# An antibody Fv against a PqqD family protein from Tistrella mobilis

Target, PqqD family protein from Tistrella mobilis (possibly one domain of it): MENVGLITFTTEIRRNKDIIQTYVEDNLLLMNIISGKYFEFDCISAEIWEQISNEITVSDLITELTTRYEENASHLQDDVLEFLGFLAENGLIETNTPAGR

Starting antibody Fv, VH then VL: VH: DVQLQESGPSLVKPSQTLSLTCSVTGDSITRGVWSWIRKFPGNRLEYMGFVSINGNTYYNPSLKSRISITRDTSKNQYYLDLNSVTTEDTATYYCANLNRGYWGQGTLVTVSA VL: DIVLTQSPATLSVTPGNSVSLSCRASQSVSQFLHWYQQKSHESPRLLIKYTSERESGIPSRFSGSGSGTDFTLSINSVETEDFGMYFCQQSLGRLRTFGGGTKLEIK

Co-folded model of the target and the binder:
């Protein structure tokens, strides 16, 4: 059962608890224990995963990433939203968008 | 219920360091991005900088040689230091979490001999 | 720095009428444009975030629109408590900047 709500800049996100992770060379490998699906992430995607180890809002995640990636800030926001959508669709994260806030 | 409260001197002499404290209640400062903003006479707002969730700082380039923003997570406070002030630094200073729309009440700091 | 230019500087309106406030950015800020109200002796109050998202507790007579470089705050049927200063603010990247403000006053 997929529960993918609208992800906005006020959405709170956190990792799903049923994910196995490991590194092979420099790539992060994730497996969703429930679905059996397997994912491999490169450097920036792996860093986003590390930043969401604790619950965080999308806007705070983006702001933190701007302290580490100075270039192309306008694309950063879109790329983060797209990637978070991908993670949610594949059951890797849980999302909560507070009503009216 | 999150509240931000600025504290510090209301009068500072030229060439001194302006030091302000923002006390945060109702949320942990490790869970957000915390900023300083000032409003000059004449209603011009200037963003000064932030301290991030992981303790990283960013400063407005117009202030970078004079500004320092720090935090003390055990006291749930963050701080502004502005060195070598002049009368042009007279303003109302606000602490804020802009991503969540929280602002302190503001504190007027006058720089005068 | 991204410069935000607000117009008009002052807007006189009779309560009950509708108004629009303009904010122009010197370069695209995508959707990262926010609107604040500030009354005398108060701190800024967030009205609209991300161009058009009304903050919780803000009356429905406030609405935002635009994209890229041209943004508008609309107030339908202005009420007496709406008079004061209005600022736009952009949050693209690390440096936030504010517009110079529009003063909304009674005609």
């Amino acid at each position: 059962m997929e529960n993918v709500g609208l992800i906005t800049f006020t959405t709170e996100i956190r990792r799903n608890k049923d994910i196995i992770q490991t590194y092979v060379e420099d790539n992060l490998l994730l497996m969703n224990i429930i679905s059996g699906k397997y994912f491999e992430f490169d450097c920036i995607s792996a860093e986003i995963w590390e930043q969401i180890s604790n619950e965080i809002t999308v806007s705070d995640l983006i702001t933190e990433l701007t302290t580490r990636y100075e270039e192309n800030a306008s694309h950063l926001q879109d790329d983060v939203l797209e990637f978070l959508g991908f993670l949610a669709e594949n059951g890797l994260i849980e999302t909560n968008t507070p009503a009216g806030r | 219920d999150v509240q931000l409260q600025e504290s510090g001197p209301s009068l500072v002499k030229p060439s001194q360091t302006l030091s302000l404290t923002c006390s945060v209640t109702g949320d942990s400062i490790t869970r957000g991005v915390w900023s300083w903003i000032r409003k000059f006479p004449g209603n011009r707002l200037e963003y000064m900088g932030f301290v991030s969730i992981n303790g990283n700082t960013y400063y407005n380039p117009s202030l970078k040689s004079r500004i320092s923003i720090t935090r003390d997570t055990s006291k749930n406070q963050y701080y502004l230091d502005l060195n070598s002030v002049t009368t042009e630094d007279t303003a109302t200073y606000y602490c804020a979490n802009l991503n969540r729309g929280y602002w302190g009440q503001g504190t007027l700091v006058t720089v005068s001999a | 720095d991204i410069v935000l230019t607000q117009s008009p500087a002052t807007l006189s309106v009779t309560p009950g009428n509708s108004v629009s406030l303009s904010c122009r950015a010197s370069q695209s800020v995508s959707q990262f444009l926010h609107w604040y109200q500030q009354k005398s002796h108060e701190s800024p109050r967030l009205l609209i975030k991300y161009t058009s998202e009304r903050e919780s507790g803000i009356p429905s007579r406030f609405s935002g629109s635009g994209s890229g470089t041209d943004f508008t705050l609309s107030i339908n049927s202005v009420e007496t408590e709406d008079f004061g200063m209005y600022f736009c603010q952009q949050s693209l990247g690390r440096l936030r900047t504010f517009g110079g403000g529009t003063k909304l006053e009674i005609k």

The binding effects and structures described here are all computed, none measured. Residues are numbered sequentially along each chain as shown.

## The site on the target

The modelled site is mostly helical, with nearby loops. VH faces a polar, acidic stretch: its Asn99 hydrogen-bonds with Ser59, Asp60 and Thr63, its Arg100 forms a salt bridge with Asp60, and Ser52, Asn54 and Asn56 hydrogen-bond with Glu64. Val33 and Phe50 rest against Thr63. VL covers the target's Phe9 with Gln31, Phe32 and Tyr50, while Leu92 touches Ser74 and Arg94 pairs with Glu70.

## The light-chain face

The first mutant carries glycine in place of VL Arg96, in CDR-L3. When this replacement is introduced, the complex with the target is predicted to be weaker, and the starting design stays in place. Arg96 only grazes the target's Thr63, and Gly96 has no reliably placed contact. Glycine removes a long, charged side chain, which may matter, but so faint a contact explains little.

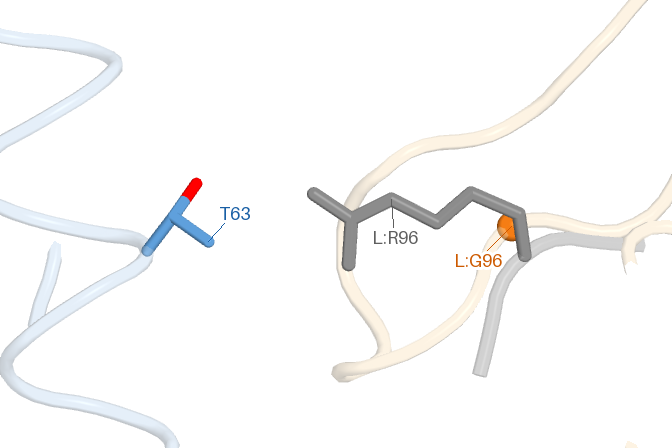
Close-up of glycine (orange) in place of VL Arg96 (gray), with the target's Thr63 in blue. Only one of the repeated predictions is pictured each time, with dashes for its possible hydrogen bonds; the text follows the consensus of the predictions, so the two can differ.

The next mutant has valine in place of VL Gln31, in CDR-L1. In silico, its affinity declines relative to the best design so far, so glutamine is kept. Gln31 lies against the target's Phe9; Val31 cannot be placed with confidence. Valine is shorter and probably covers the phenylalanine less well.

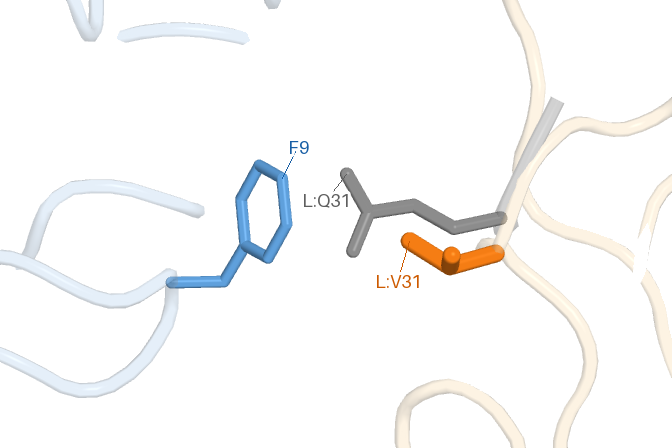
Close-up of valine in place of VL Gln31, with the target's Phe9.

Next comes tyrosine in place of VL Phe32, also in CDR-L1. Against the best design so far, this mutant is predicted to bind much more weakly, and it is dropped. Phe32 touches the target's Phe9 and Gln77, but the model gives no dependable position for Tyr32. The two side chains differ only by a hydroxyl, so the likely problem is a polar group in a nonpolar contact.

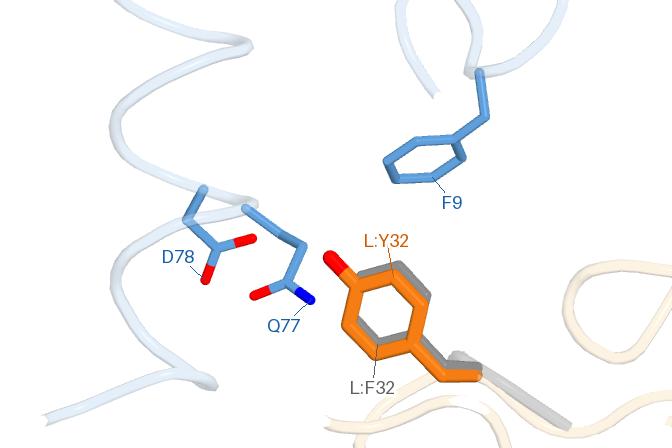
Close-up of tyrosine in place of VL Phe32, laid onto the earlier design's pose, with the target's Phe9, Gln77 and Asp78.

Leucine in place of VL Arg94, in CDR-L3, follows. The mutant behaves in the predictions as a compromised binder, and arginine stays. Arg94 lies along the target's Thr66 and Glu70 and forms a salt bridge with Glu70. Leu94 has no trustworthy placement, and being uncharged it cannot replace that salt bridge, a plausible reason for the loss.

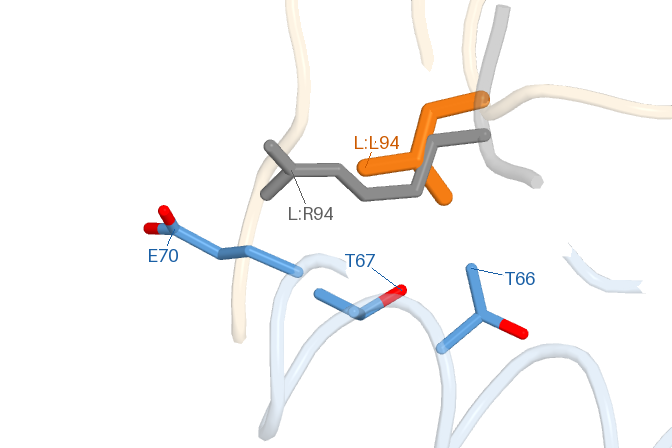
Close-up of leucine in place of VL Arg94, with the target's Thr66, Thr67 and Glu70.

## CDR-H1 and the neighbouring framework

This mutant has serine in place of VH Gly32, in CDR-H1. The binder bearing it is predicted to outperform the best design so far, and Ser32 is carried forward. Gly32 merely approaches the target's Asp60, whereas Ser32 hydrogen-bonds with it. Val33 also gains contact with Asp60, while Arg100 loses its salt bridge there. The new polar contact probably helps, evidently enough to offset that loss.

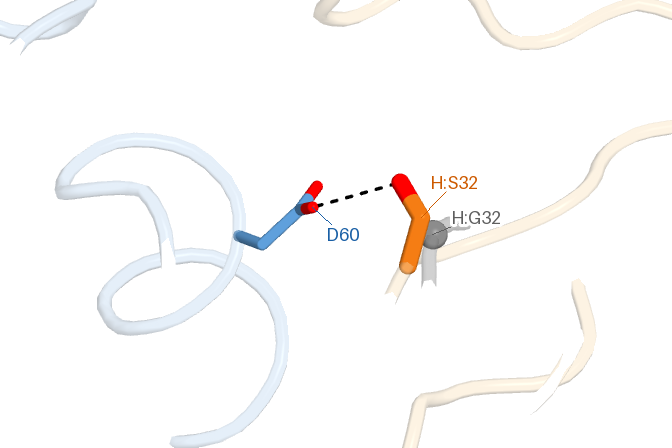
Close-up of serine in place of VH Gly32, with the target's Asp60.

On that design, valine in place of VL Lys49, a framework residue, is tried. When it is introduced, the complex is predicted to be no different, and lysine is retained. Lys49 touches the target's Thr10; Val49 loses that contact and comes only loosely near Arg101. Elsewhere, the backbone of VH Asn99 gains a hydrogen bond to Arg101. These small changes may simply cancel.

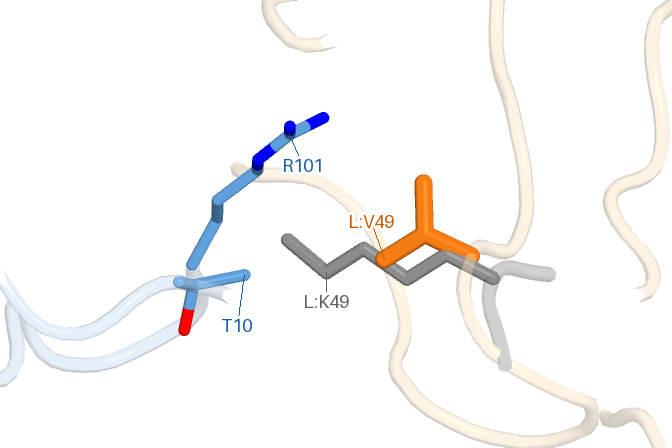
Close-up of valine in place of VL Lys49, with the target's Thr10 and Arg101.

Arginine in place of VH Val33 returns to CDR-H1. In silico, this mutant's affinity falls far below that of the best design so far, and valine remains. Val33 sits against the target's Asp60 and Thr63, while Arg33 has no credible pose. Opposite charge near Asp60 does not rescue it; arginine's much greater size is the likelier obstacle.

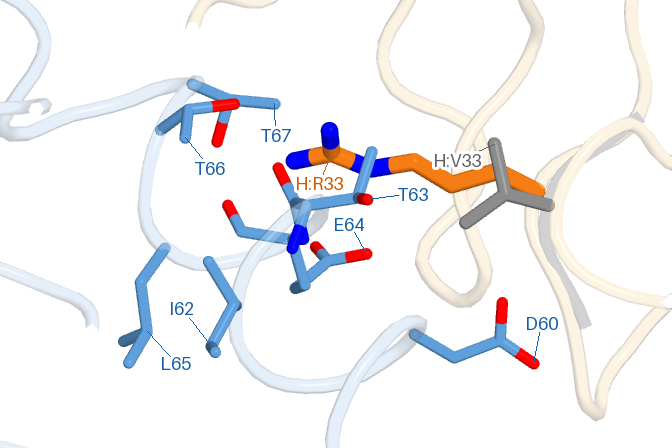
Close-up of arginine in place of VH Val33, laid onto the earlier design's pose, with the target's Asp60, Ile62, Thr63, Glu64, Leu65, Thr66 and Thr67.

## CDR-L3 over the helix

Glutamine in place of VL Arg94 tests this position with a polar, uncharged side chain. Compared with the best design so far, the mutant is predicted to bind more weakly, so Arg94 stays. Gln94 keeps contact with the target's Thr66 and adds a hydrogen bond to its backbone, but the salt bridge with Glu70 disappears. As with leucine, the missing positive charge is a reasonable explanation.

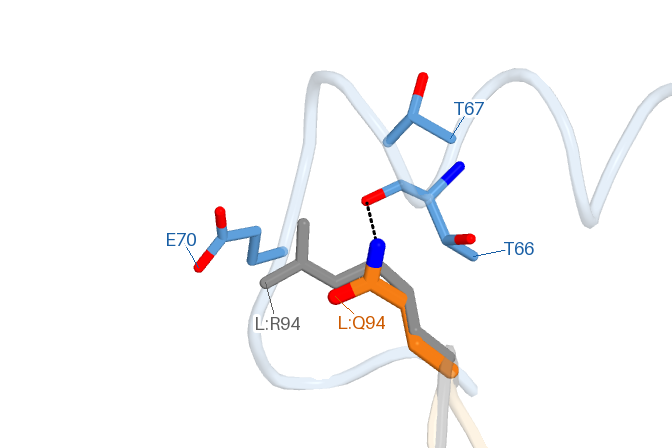
Close-up of glutamine in place of VL Arg94, with the target's Thr66, Thr67 and Glu70.

Glutamate in place of VL Leu92 is next. This mutant behaves in the predictions as an improved binder, and Glu92 is carried forward alongside VH Ser32. Leu92 rests on the target's Ala73 and Ser74. Glu92 touches Asn72 and Ser74, its side chain hydrogen-bonds with Ser74, including the backbone, and its own backbone pairs with that of Ala73. VL Ser30 and Gln31 gain hydrogen bonds to Gln77, and VH Ile53 gains contact with Glu64. In exchange, VH Phe50 and Asn56 lose contact with Thr67, and the backbone of VH Asn54 loses a hydrogen bond to Glu64. A polar side chain seems better matched to this polar surface.

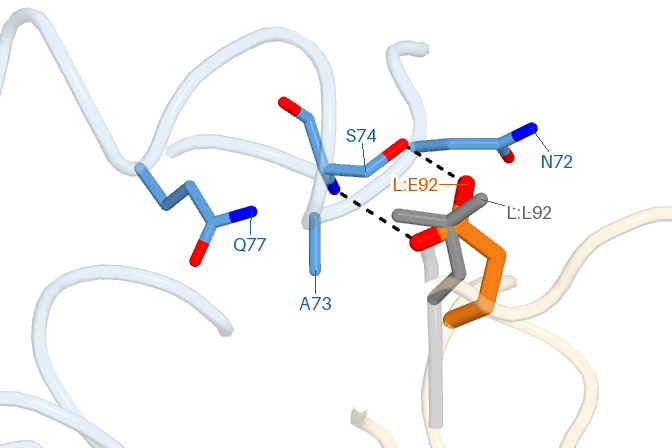
Close-up of glutamate in place of VL Leu92, with the target's Asn72, Ala73, Ser74 and Gln77.

## CDR-H2, CDR-L2 and the centre

Lysine in place of VH Ile53, in CDR-H2, is now made on the improved design. The binder bearing it is predicted to underperform the best design so far, and isoleucine is kept. Lys53 still touches the target's Ile56 and Glu64, and adds hydrogen bonds to Gln51 and to the backbones of Gln51 and Glu64 — the last from its own backbone. Only Asn54's contact with Glu64 is lost. The contacts therefore do not explain the decline, though a charged chain may suit Ile56 poorly.

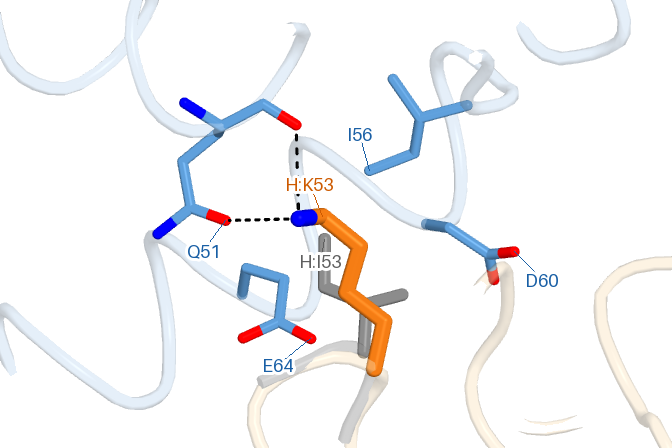
Close-up of lysine in place of VH Ile53, with the target's Gln51, Ile56, Asp60 and Glu64.

Threonine in place of VL Ser56, in CDR-L2, is a modest replacement. When it is introduced, the complex is predicted to be no different, and serine stays. Ser56 lies loosely near the target's Arg101, and Thr56 instead touches Gly100. The side chains are similar in size and polarity, which fits the result.

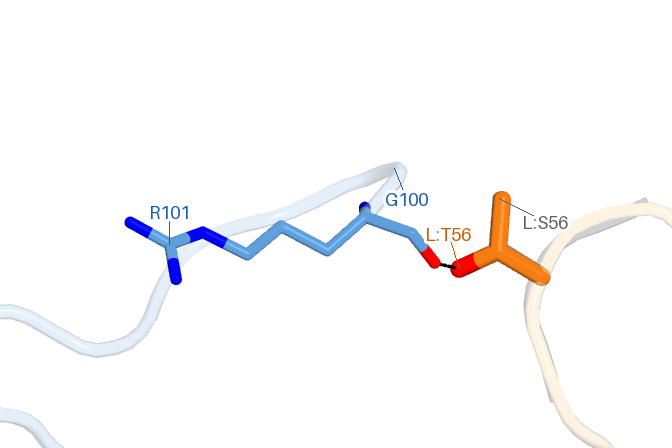
Close-up of threonine in place of VL Ser56, with the target's Gly100 and Arg101.

Tyrosine in place of VH Val33 revisits the centre of CDR-H1. In silico, affinity drops sharply relative to the best design so far, and Val33 is retained. Tyr33 still touches the target's Asp60 and Thr63 and gains contact and hydrogen bonds with Glu64. However, its backbone hydrogen bond to Asp60 goes, Ser52 and Asn54 lose their hydrogen bonds to Glu64, and Ile53 loses contact there. The bulky ring probably displaces these neighbours.

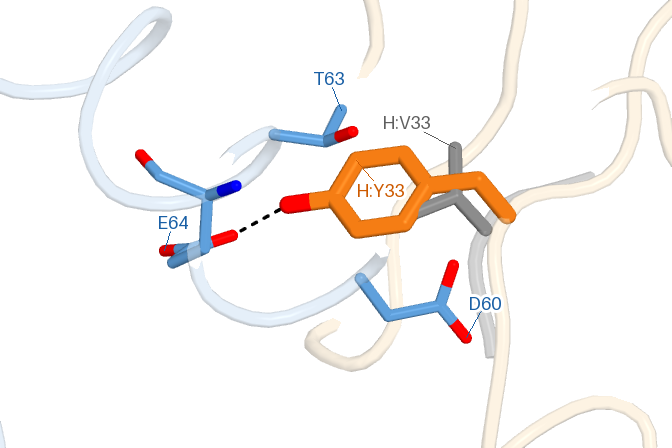
Close-up of tyrosine in place of VH Val33, with the target's Asp60, Thr63 and Glu64.

Leucine in place of VL Tyr50 addresses CDR-L2. Set against the best design so far, this mutant is predicted to bind more weakly, and tyrosine stays. Leu50 still touches the target's Phe9, but Gln31 loses its contact with Phe9 and Lys49 its contact with Thr10. The smaller, non-aromatic side chain may support this cluster less well.

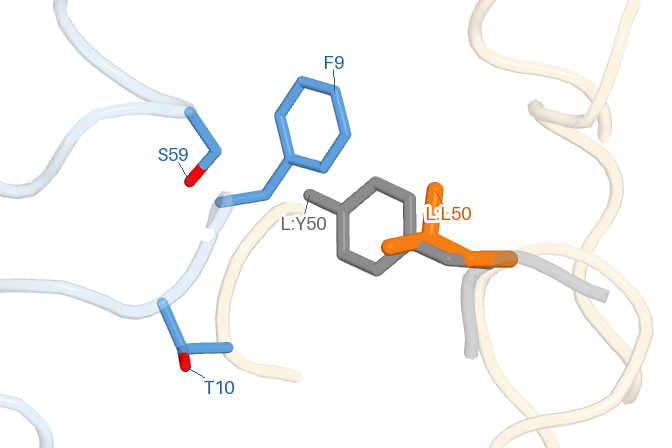
Close-up of leucine in place of VL Tyr50, with the target's Phe9, Thr10 and Ser59.

Aspartate in place of VL Gly93, in CDR-L3, adds a negative charge. The mutant behaves in the predictions as a binder equivalent to the best design so far, and glycine is kept. Both residues only skim the target's Asn72, so the new charge probably has little to act on.

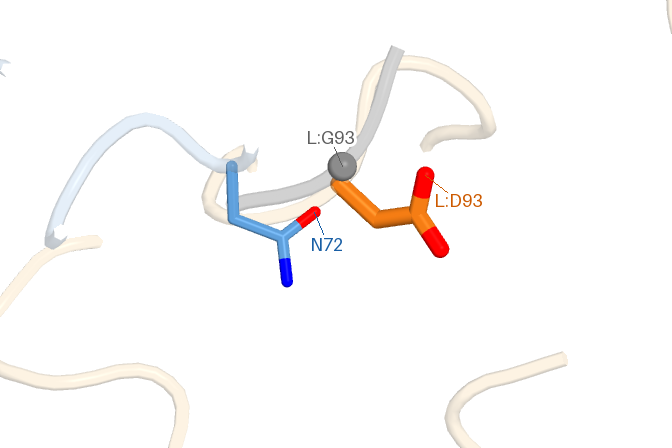
Close-up of aspartate in place of VL Gly93, with the target's Asn72.

## CDR-H3 and the heavy-chain rim

Tyrosine in place of VH Asn99, in CDR-H3, is next. The binder bearing it is predicted to underperform the best design so far by a wide margin, so asparagine remains. Asn99 hydrogen-bonds with the target's Asp60, Thr63 and the backbone of Ser59. Tyr99 keeps only its contact with Ser59. Loss of this polar network is the likely cause.

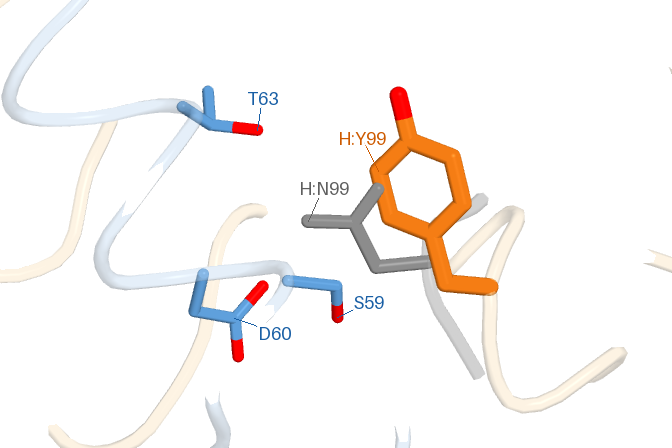
Close-up of tyrosine in place of VH Asn99, with the target's Ser59, Asp60 and Thr63.

Asparagine in place of VH Ser32 revisits a replacement already carried forward. When it is introduced, the complex is predicted to be weaker, and serine is kept. Asn32 only brushes the target's Asp60, without serine's hydrogen bond. Asn99 also loses its hydrogen bonds to Thr63 and the Ser59 backbone, while VL Tyr50 gains contact with Thr10. The larger side chain may fit less well here.

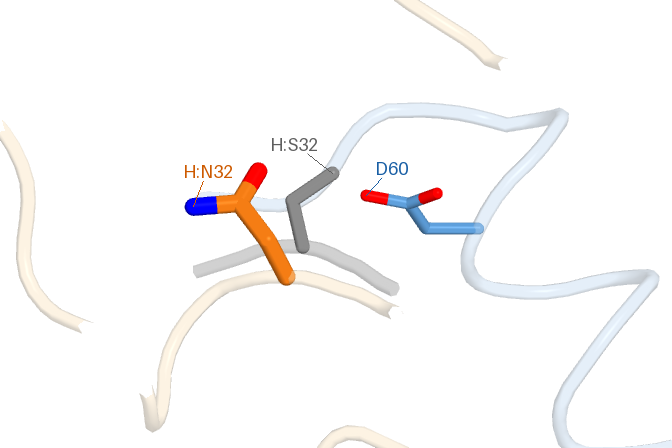
Close-up of asparagine in place of VH Ser32, with the target's Asp60.

Lysine in place of VL Arg54, in CDR-L2, preserves positive charge. In silico, affinity is on par with the best design so far, and arginine stays. Neither residue holds a steady contact with the target, which fits the result, although VH Tyr102 gains contact with Arg101.

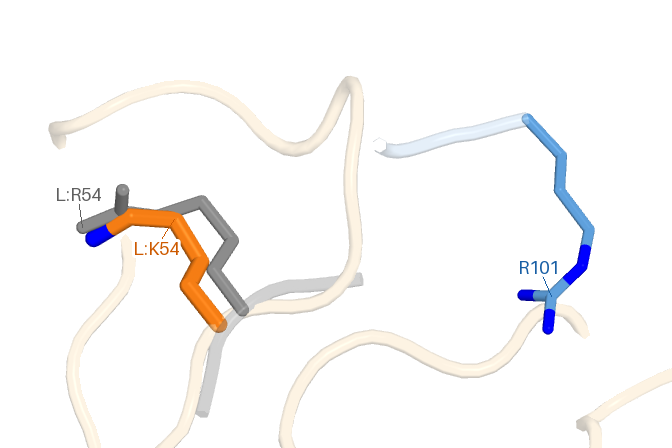
Close-up of lysine in place of VL Arg54, with the target's Arg101.

Aspartate in place of VH Asn56 alters the edge of CDR-H2. Beside the best design so far, this mutant is predicted to bind about equally well, and asparagine is retained. Asn56 lies loosely near the target's Glu64; Asp56 puts a like charge there. Asn54 loses contact with Glu64, while Ile53 gains contact with Asp60. The repulsion is perhaps too peripheral to matter much.

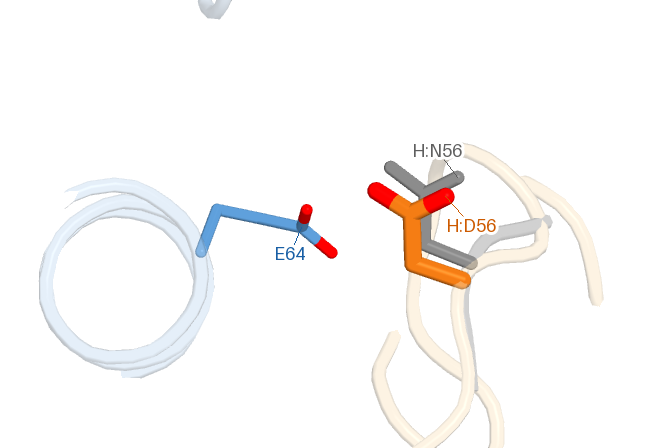
Close-up of aspartate in place of VH Asn56, with the target's Glu64.

## The complete interface

The overall best design carries VH Ser32 and VL Glu92. It is predicted to bind far better than the starting antibody, with moderate confidence in its modelled interface.

Final antibody Fv, VH then VL: VH: DVQLQESGPSLVKPSQTLSLTCSVTGDSITRSVWSWIRKFPGNRLEYMGFVSINGNTYYNPSLKSRISITRDTSKNQYYLDLNSVTTEDTATYYCANLNRGYWGQGTLVTVSA VL: DIVLTQSPATLSVTPGNSVSLSCRASQSVSQFLHWYQQKSHESPRLLIKYTSERESGIPSRFSGSGSGTDFTLSINSVETEDFGMYFCQQSEGRLRTFGGGTKLEIK

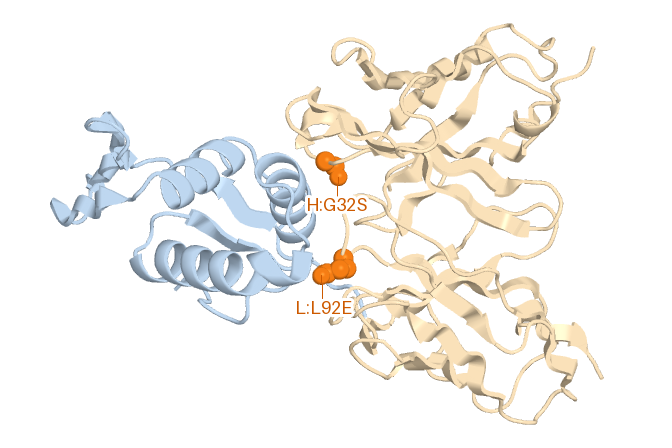
The whole final complex, with the target in pale blue, the binder in pale orange, and the side chains that differ from the start as orange spheres.

## What this target wants from a binder

The predictions favor a compact, polar VH centre. At position 32, serine reaches Asp60 better than glycine or asparagine does. Position 33 favors small, nonpolar valine; arginine and tyrosine both cost heavily. Asn99 should keep its hydrogen bonds to Ser59, Asp60 and Thr63, and Ile53 is preferable to lysine, for reasons the contacts leave unclear.

On VL, Phe32 and Tyr50 favor aromatic side chains near Phe9, but an added hydroxyl at position 32 is strongly disfavored. Gln31 is better than valine. Glutamate at position 92 suits the polar surface around Ser74, while position 94 favors arginine near Glu70. That last reason is tentative, because the final model keeps the contact but not a clear salt bridge. Arg96 is worth keeping over glycine, and hydrogen-bonds with Thr63 in the final model.

The tested replacements at VL 49, 54, 56 and 93 and VH 56 change little, so these positions offer some freedom. The main things to avoid are bulk at VH 33, loss of Asn99's polar contacts, and polarity added to VL Phe32.